Substitutions in an antibody against a GNAT family N-acetyltransferase

A helix-borne tryptophan marks this site on a GNAT family N-acetyltransferase from the Terrabacteria group. Beside its helix lie strands and a loop near the N-terminus. All structures and binding outcomes here came from computation rather than experiment.

Target: MLENIIPDRCFMLLTDDSGTVLACGLGVLEGEYLGLFNIVTQEKFRNQGYGAKLIKNLLHWGKENGAKNSYL

Starting antibody Fv: VH: QVQLEQSGAEVKKPGSSVKVSCKASGPTSTSNYVSWVRQAPGQGLEWMGRINLRSGITNYAQKFQGRVTFTADKSTATSYMELRSLKSEDTAVYYCARAPNYYYSVALTVWGLGTTVTVSS VL: DIVMTQSPLSLPVIPGEPASISCRSSQSKKKLKFHFGFDWYLQKPGQSPQLLIYLISNRASGVPDRFSGSGSGTDFTLTISRVEAEDVGVYYCLQAEQFPILTFGGGTKLEIK

Predicted complex (target, then binder):
Amino acid sequence: MLENIIPDRCFMLLTDDSGTVLACGLGVLEGEYLGLFNIVTQEKFRNQGYGAKLIKNLLHWGKENGAKNSYL
Amino acid sequence: QVQLEQSGAEVKKPGSSVKVSCKASGPTSTSNYVSWVRQAPGQGLEWMGRINLRSGITNYAQKFQGRVTFTADKSTATSYMELRSLKSEDTAVYYCARAPNYYYSVALTVWGLGTTVTVSS
Amino acid sequence: DIVMTQSPLSLPVIPGEPASISCRSSQSKKKLKFHFGFDWYLQKPGQSPQLLIYLISNRASGVPDRFSGSGSGTDFTLTISRVEAEDVGVYYCLQAEQFPILTFGGGTKLEIK
């Protein structure tokens, strides 16, 4: 990637109100395309919708920053 | 090592405007975000907002909404902060700061040396 | 919206002894929270701020291992295991809890007794 053409990145954590990390993930925005990477829900907390909530917030971040398309 | 070069000190009268520049130089890739932070004499750091140099999208802290405008010129790697309707309480050092693109955070690893703006009658 | 409260406001220490600085968020009652970072910065006298800790507990390049960060929820702590004279300055926390808005704490002045 050329040095002066740099994708935006967002590393996001989802926690409960006690600070326990439930999920994390990375959004990478290149042009109008948002890529989602390393979406991880802790094994203990899987299947409770936390991954989906994190993805929704990364998509929102992407839209606020000019994304028009997304992929995983 | 990347450097952020800021424009020189300014003395302004109340009611006027100031425009501070921040130019990136040196070998690095930084994120597209430039944050602006000010510090009044004897006071703490105050985040004013940021601009994404790629998209031009700006986010301003509520306190400054309506009084501040961030702009950028990609061809010169320079960003600008303009603060209007200056008051004496706007006397401060104004910093620009950036995160490196390869870190997985919004951490501000690179700071300018600051631009002193003095507002006095 | 978010207020970051640091304590203590002033922290006089004897060189060689530990120091601890805390930062607390005035958080909303949301049960689930999204975080984009939590950092600690040091501003030495006459200098620009410099990053010490990012993402709660990660030391920035060149930061001595006597500095450590921890925390969860709304409470975050910076610990210096043995304070040295060069550690004097004002420490600030920074949080990105309301992305894209960042919020600094009010600062903690560390000084030598």
């Amino acid at each position: 990637m050329l040095e002066n053409i740099i994708p935006d990145r967002c590393f996001m954590l989802l926690t409960d109100d006690s600070g326990t990390v439930l999920a994390c993930g990375l959004g990478v925005l290149e042009g109008e395309y948002l890529g989602l990477f390393n979406i991880v829900t802790q094994e203990k907390f899987r299947n409770q919708g936390y991954g989906a909530k994190l993805i929704k917030n990364l998509l929102h971040w992407g839209k606020e920053n000019g994304a028009k398309n997304s992929y995983l | 090592q990347v450097q952020l070069e800021q424009s020189g000190a300014e003395v302004k009268k109340p009611g006027s405007s100031v425009k501070v520049s921040c130019k990136a130089s040196g070998p690095t890739s930084t994120s597209n975000y430039v944050s602006w932070v000010r510090q009044a004499p004897g006071q703490g750091l105050e985040w004013m907002g940021r601009i994404n140099l790629r998209s031009g999208i700006t986010n301003y802290a509520q306190k400054f909404q309506g009084r501040v405008t961030f702009t950028a010129d990609k061809s010169t790697a320079t960003s600008y902060m303009e603060l209007r309707s200056l008051k004496s309480e706007d006397t401060a050092v104004y910093y620009c700061a950036r995160a490196p693109n390869y870190y997985y955070s919004v951490a501000l690893t690179v700071w300018g040396l600051g631009t002193t703006v003095t507002v006095s009658s | 919206d978010i207020v970051m409260t640091q304590s203590p406001l002033s922290l006089p220490v004897i060189p060689g002894e530990p120091a601890s600085i805390s930062c607390r968020s005035s958080q909303s009652k949301k049960k689930l929270k999204f975080h984009f970072g939590f950092d600690w910065y040091l501003q030495k006298p006459g200098q620009s701020p410099q990053l010490l800790i990012y993402l709660i507990s990660n030391r920035a390049s060149g930061v001595p291992d006597r500095f450590s960060g921890s925390g969860s929820g709304t409470d975050f702590t910076l610990t210096i295991s043995r304070v040295e004279a060069e550690d004097v300055g004002v420490y600030y926390c920074l949080q990105a809890e309301q992305f894209p808005i960042l919020t600094f704490g009010g600062g903690t002045k560390l000084e030598i007794k």

H: and L: denote the antibody's heavy and light chains, each numbered sequentially, and unprefixed residues belong to the target. Initially, CDR-L1 paired its backbone with the strand containing Leu13 and Thr15, L:Phe99 rested against Trp61, and the heavy chain reached Asp8 and Asn65. Each mutant was compared with its parent, the best design up to that point.

The mutant bearing H:Pro100→Ser/L:Phe36→Met was predicted to stick to the target better than the starting design. In CDR-L1, methionine kept the phenylalanine's contacts with Cys10 and Met12, while the CDR-H3 serine only grazed Ile6. H:Thr30 gained backbone hydrogen bonds to Asn4 and Ile6, perhaps because removing proline let neighboring loops resettle. Both substitutions were kept.

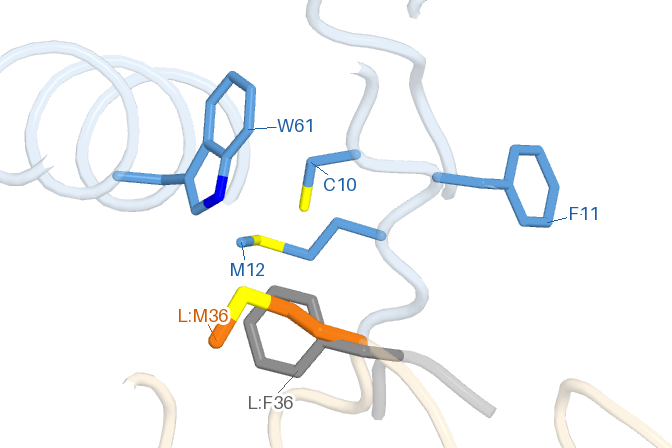
L:Phe36→Met near Cys10, Met12 and Trp61, with the old side chain gray, the new one orange and target residues blue. Each close-up shows one of several predicted models, with close polar atoms joined by dashes; the text goes by what most predictions agree on, which may be fewer bonds.

For H:Asn101→Leu/L:Phe34→Tyr/L:Leu55→Phe, predicted binding was higher. Tyrosine retained Met12 and Leu14, gave up Lys53 and Leu54, and hydrogen-bonded to Asn57 on the helix. The larger L:Phe55, in CDR-L2, reached Leu13 as well as Phe11, while H:Leu101, like the asparagine, scarcely met Ile6. Either light-chain change could have helped, and this mutant became the parent.

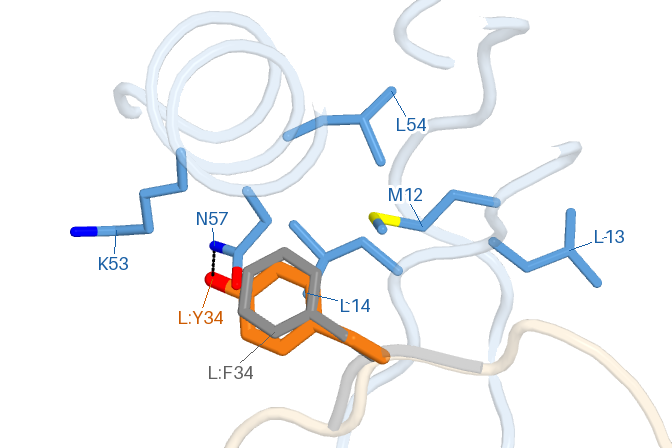
L:Phe34→Tyr among Met12, Leu14, Lys53 and Asn57.

Following L:Tyr34→Leu/L:Phe55→Leu/L:Phe99→Trp, the modelled complex showed impaired binding. L:Leu34 lost Met12 and the Asn57 hydrogen bond, L:Leu55 lost Leu13, and the CDR-L3 tryptophan merely maintained contact with Trp61. The leucines probably covered the hydrophobic strand less fully than the rings had.

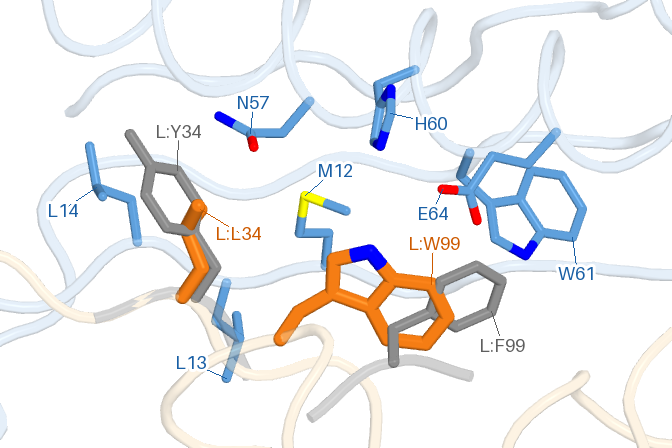
L:Tyr34→Leu and L:Phe99→Trp with Met12, Leu14, Asn57 and Trp61.

Once H:Tyr33→Asp/H:Leu101→Asn was made, the computed interaction was strengthened. The CDR-H1 aspartate gave up the tyrosine's contact with Asp8 and hydrogen bond to Asn65. The restored asparagine, however, hydrogen-bonded to Asp8 and the Ile6 backbone, and its own backbone bonded to Arg9. It had lacked these bonds in the starting design, so its altered surroundings probably mattered. The pair was carried forward, although L:Tyr34 lost its bond to Asn57.

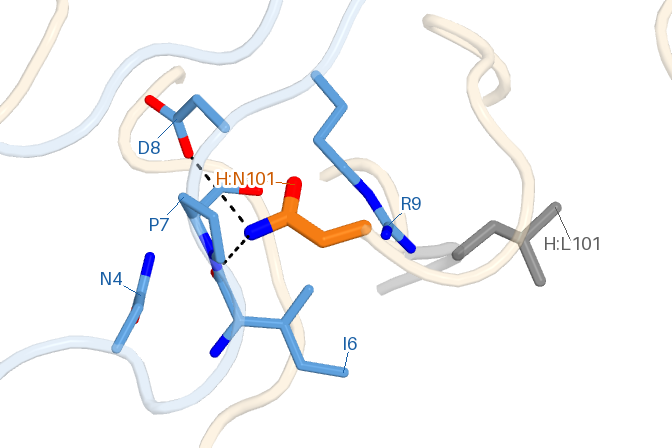
H:Leu101→Asn beside Ile6, Asp8 and Arg9, with the old binder laid onto the new pose.

H:Asn32→Leu/L:Tyr34→Phe left the mutant, by prediction, about as potent a binder as the parent. The CDR-H1 leucine lost a side-chain bond to Asp8, but H:Ser31 supplied one instead. Phenylalanine reproduced the tyrosine's packing against Met12, Leu14, Lys53 and Asn57, suggesting that the ring mattered more than the hydroxyl. The parent was retained.

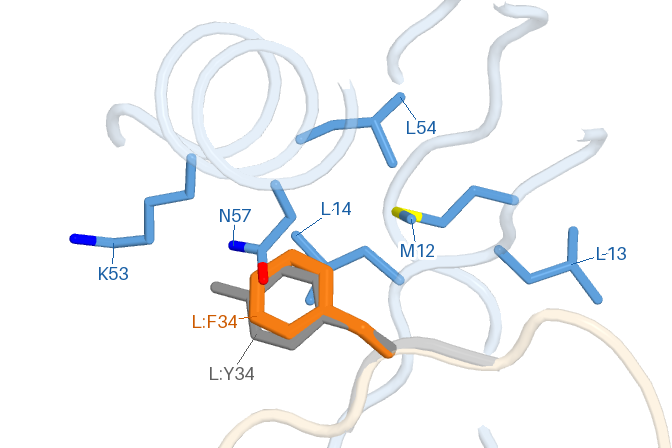
L:Tyr34→Phe among Met12, Leu14, Lys53 and Asn57.

The mutant bearing H:Asn52→Met/H:Arg98→Glu/L:Phe99→Ile was predicted to stick far less well than the parent. In CDR-H2, methionine still touched Asn65 but lost the hydrogen bond. Isoleucine met His60 in place of Trp61 and Glu64, surrendering aromatic packing on the helix. H:98 made no steady target contact in either form, though reversing its charge might have disturbed CDR-H3.

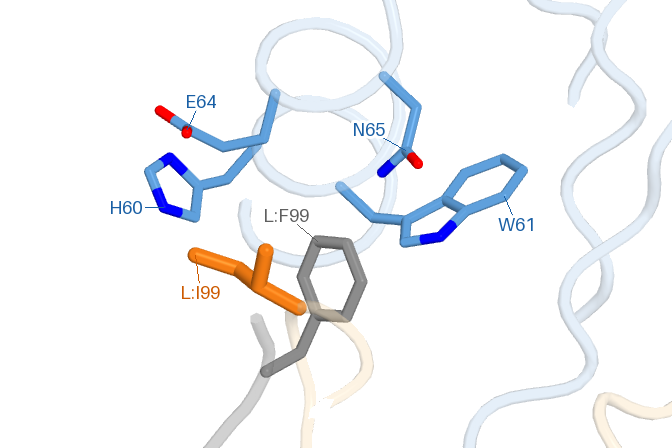
L:Phe99→Ile near His60, Trp61 and Glu64.

For L:Lys31→Glu/L:Leu32→His, computed binding was much lower. The lysine's backbone had bonded to Asp17, whereas glutamate only skimmed that loop, plausibly repelled by Asp16 and Asp17. Histidine kept the leucine's contacts with Leu14, Tyr50 and Lys53, and added Leu22 and a hydrogen bond to Lys53. Its burial may have carried a cost, but the contacts pointed more toward the glutamate.

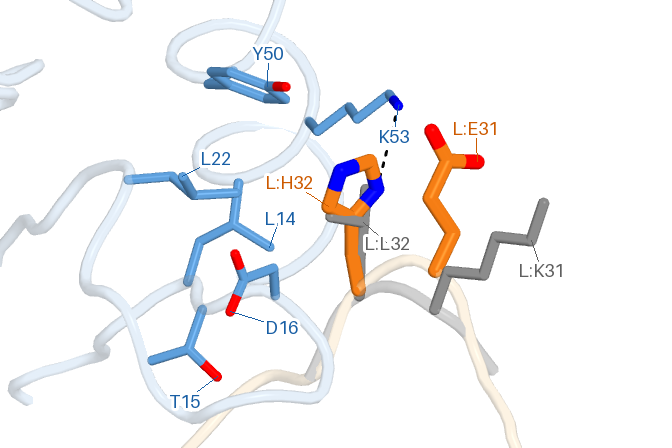
L:Lys31→Glu and L:Leu32→His with Leu14, Asp16, Tyr50 and Lys53.

Following H:Ser31→Tyr/H:Arg50→Phe, the complex showed weaker predicted binding. The CDR-H2 arginine had hydrogen-bonded to Asn65 and the Glu64 backbone at the end of the helix, a role no phenyl ring can fill. Serine had lightly touched Asn4 and Asp8. Neither aromatic replacement found a lasting contact.

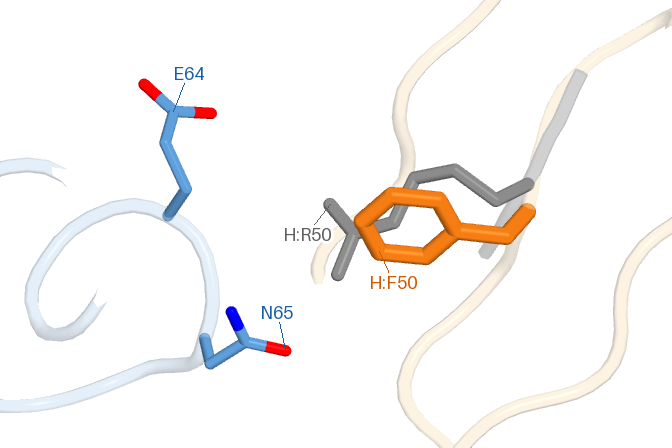
H:Arg50→Phe near Glu64 and Asn65.

Once H:Arg98→Lys/H:Asn101→Arg was made, the modelled interaction stayed about as strong as the parent's. H:98 remained clear of the target. H:Arg101 kept the bonds to Ile6 and Arg9, formed a salt bridge with Asp8, and reached Glu3 and Asn4. Meanwhile H:Thr28 and H:Thr30 lost Asn4, which may have offset those gains. The parent stood.

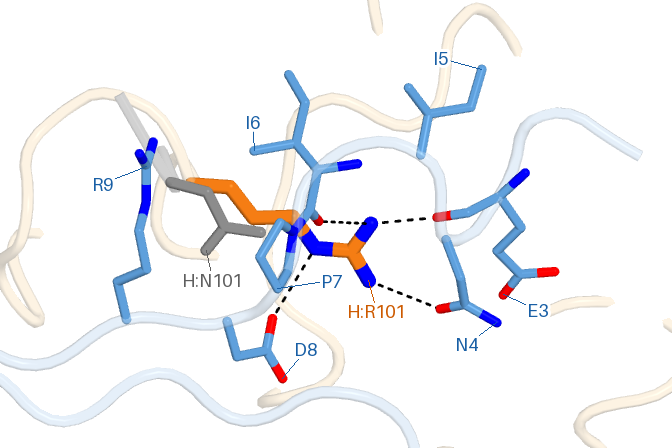
H:Asn101→Arg along Glu3, Asn4, Ile6, Asp8 and Arg9.

H:Ser31→Arg/L:Tyr34→Arg rendered the mutant far less potent in predicted binding. No reliable bound arrangement emerged, so its contacts could not be read. A charge would plausibly be unwelcome where tyrosine had lain against Met12 and Leu14, but the CDR-H1 arginine could also have been responsible.

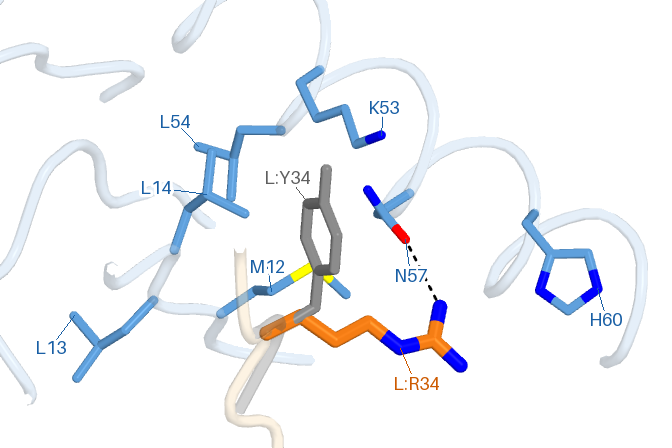
L:Tyr34→Arg with Met12, Leu14, Lys53 and Asn57.

The mutant bearing H:Arg54→Leu/H:Ser105→Gly was predicted to stick better than the parent. The CDR-H2 arginine had touched Gly31 and formed a salt bridge with Glu3, yet leucine engaged nothing steadily, nor did either residue at H:105 in CDR-H3. Elsewhere, H:Ser31 bonded to Asp8 as H:Asn32 lost its side-chain bond there, and L:Phe99 gained His60. The benefit was presumably indirect, and this mutant became the parent.

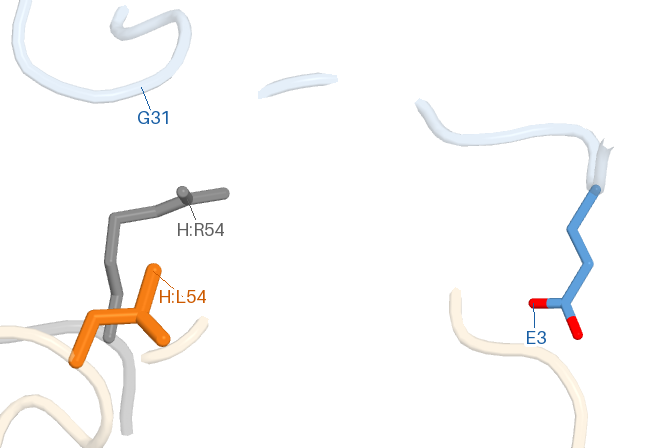
H:Arg54→Leu near Glu3 and Gly31.

For L:Lys33→Asn/L:Tyr34→Trp, predicted binding was much lower. Asparagine preserved the backbone pairing with Thr15 but traded contact with Asp17 for a bond to the Asp16 backbone, removing a positive charge near both acids. Tryptophan gained Leu54 but lost Met12 and the Asn57 hydrogen bond, which tyrosine had regained in this parent. The larger ring may have fitted poorly between strand and helix.

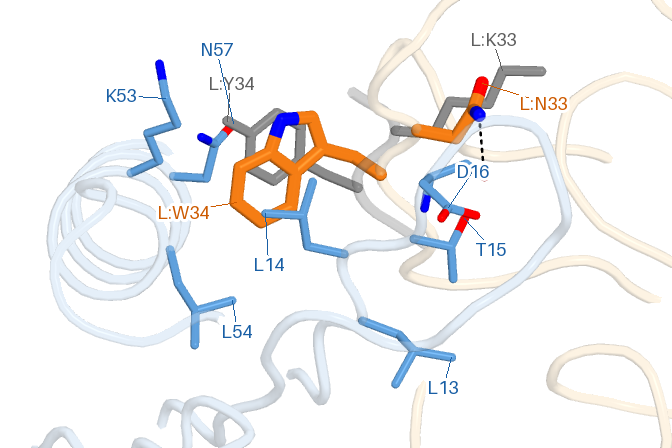
L:Lys33→Asn and L:Tyr34→Trp with Leu14, Thr15, Asp16, Leu54 and Asn57.

Following H:Leu54→Arg/L:Ala96→Ser, the computed complex showed impaired binding. Arginine touched Gly31 again without recovering its salt bridge, and L:96 in CDR-L3 stayed off the target. The H:Ser31 bond to Asp8 and the L:Phe99 contact with His60 both disappeared, hinting at a shift across the interface.

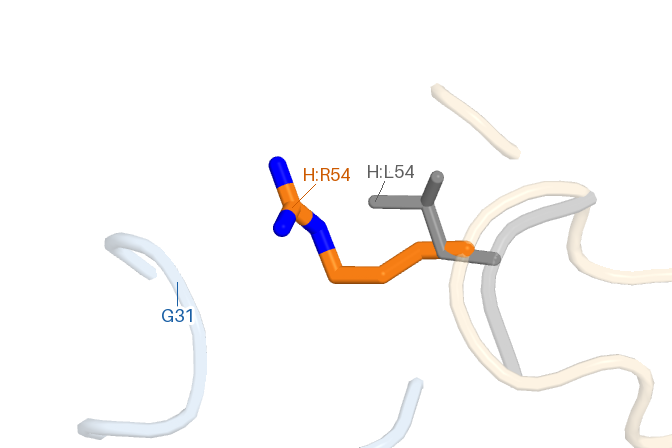
H:Leu54→Arg beside Gly31.

Once H:Pro27→Phe/L:Leu32→Ile was made, the predicted interaction was severely undermined. In CDR-H1, a glancing contact with Glu3 became one with Ile5. Isoleucine held Leu14 but lost Tyr50 and Lys53, perhaps because a side chain branched nearer the backbone could not span strand and helix as leucine had. Losing proline may also have loosened CDR-H1.

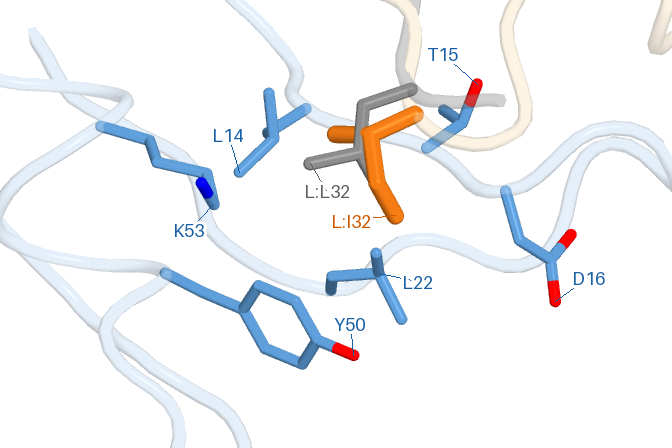
L:Leu32→Ile with Leu14, Tyr50 and Lys53.

H:Leu54→Arg/H:Ala99→Pro/L:Phe38→Leu made the mutant less potent than the parent in modelled binding. Arginine bonded to the backbones of Gly31 and Asn65, but H:Asn32 lost Asp8 and L:Phe99 lost His60. H:99 in CDR-H3 and L:38 in CDR-L1 had no steady target contacts before or after. Both returns to arginine thus accompanied a decline, though neither tested it alone.

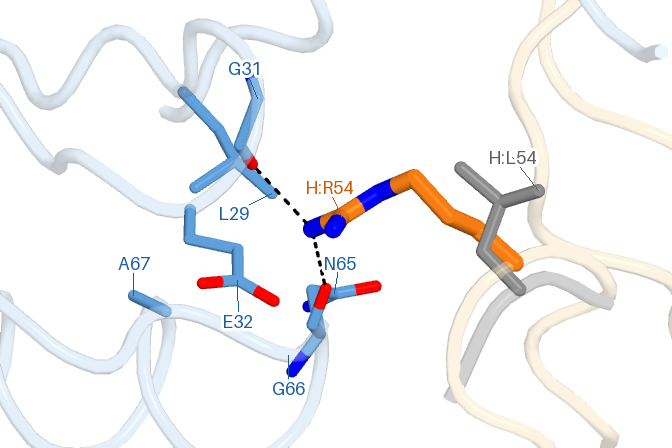
H:Leu54→Arg near Gly31 and Asn65.

The best design was therefore the H:Arg54→Leu/H:Ser105→Gly mutant, which also carried H:Tyr33→Asp/H:Pro100→Ser/L:Phe34→Tyr/L:Phe36→Met/L:Leu55→Phe. It was predicted to bind far better than the starting design, with moderate confidence in the modelled interface.

Final Fv: VH: QVQLEQSGAEVKKPGSSVKVSCKASGPTSTSNDVSWVRQAPGQGLEWMGRINLLSGITNYAQKFQGRVTFTADKSTATSYMELRSLKSEDTAVYYCARASNYYYGVALTVWGLGTTVTVSS VL: DIVMTQSPLSLPVIPGEPASISCRSSQSKKKLKYHMGFDWYLQKPGQSPQLLIYFISNRASGVPDRFSGSGSGTDFTLTISRVEAEDVGVYYCLQAEQFPILTFGGGTKLEIK

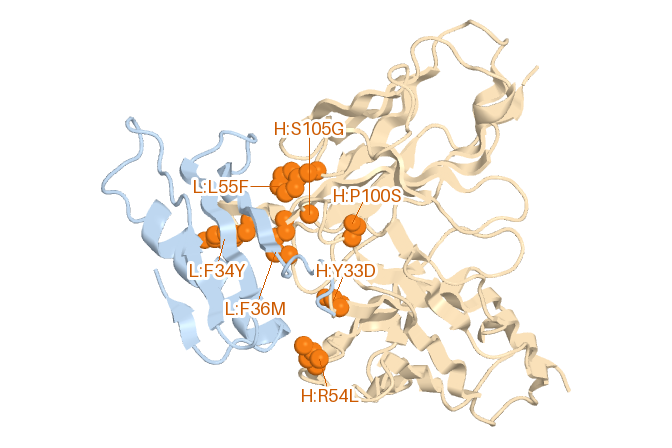
The final complex, with the target pale blue, the binder pale orange and side chains differing from the start as orange spheres.

Although no substitution was tested singly, the predictions favored CDR-L1 backbone pairing with Leu13, Thr15 and Asp17, with lysines at L:31 and L:33 beside the acidic loop. They favored leucine at L:32 and tyrosine or phenylalanine at L:34 to bridge strand and helix, methionine at L:36 against Cys10 and Met12, and phenylalanines at L:55 and L:99 over Phe11 and Trp61. The heavy chain fared best with hydrogen-bonding side chains: asparagine or arginine at H:101 and serine at H:31 for Asp8, and H:Arg50 and H:Asn52 for the helix end at Asn65. The predictions argued against an acid at L:31, isoleucine at L:32 or L:99, leucine, tryptophan or arginine at L:34, nonpolar residues at H:50 or H:52 and, tentatively, arginine at H:54.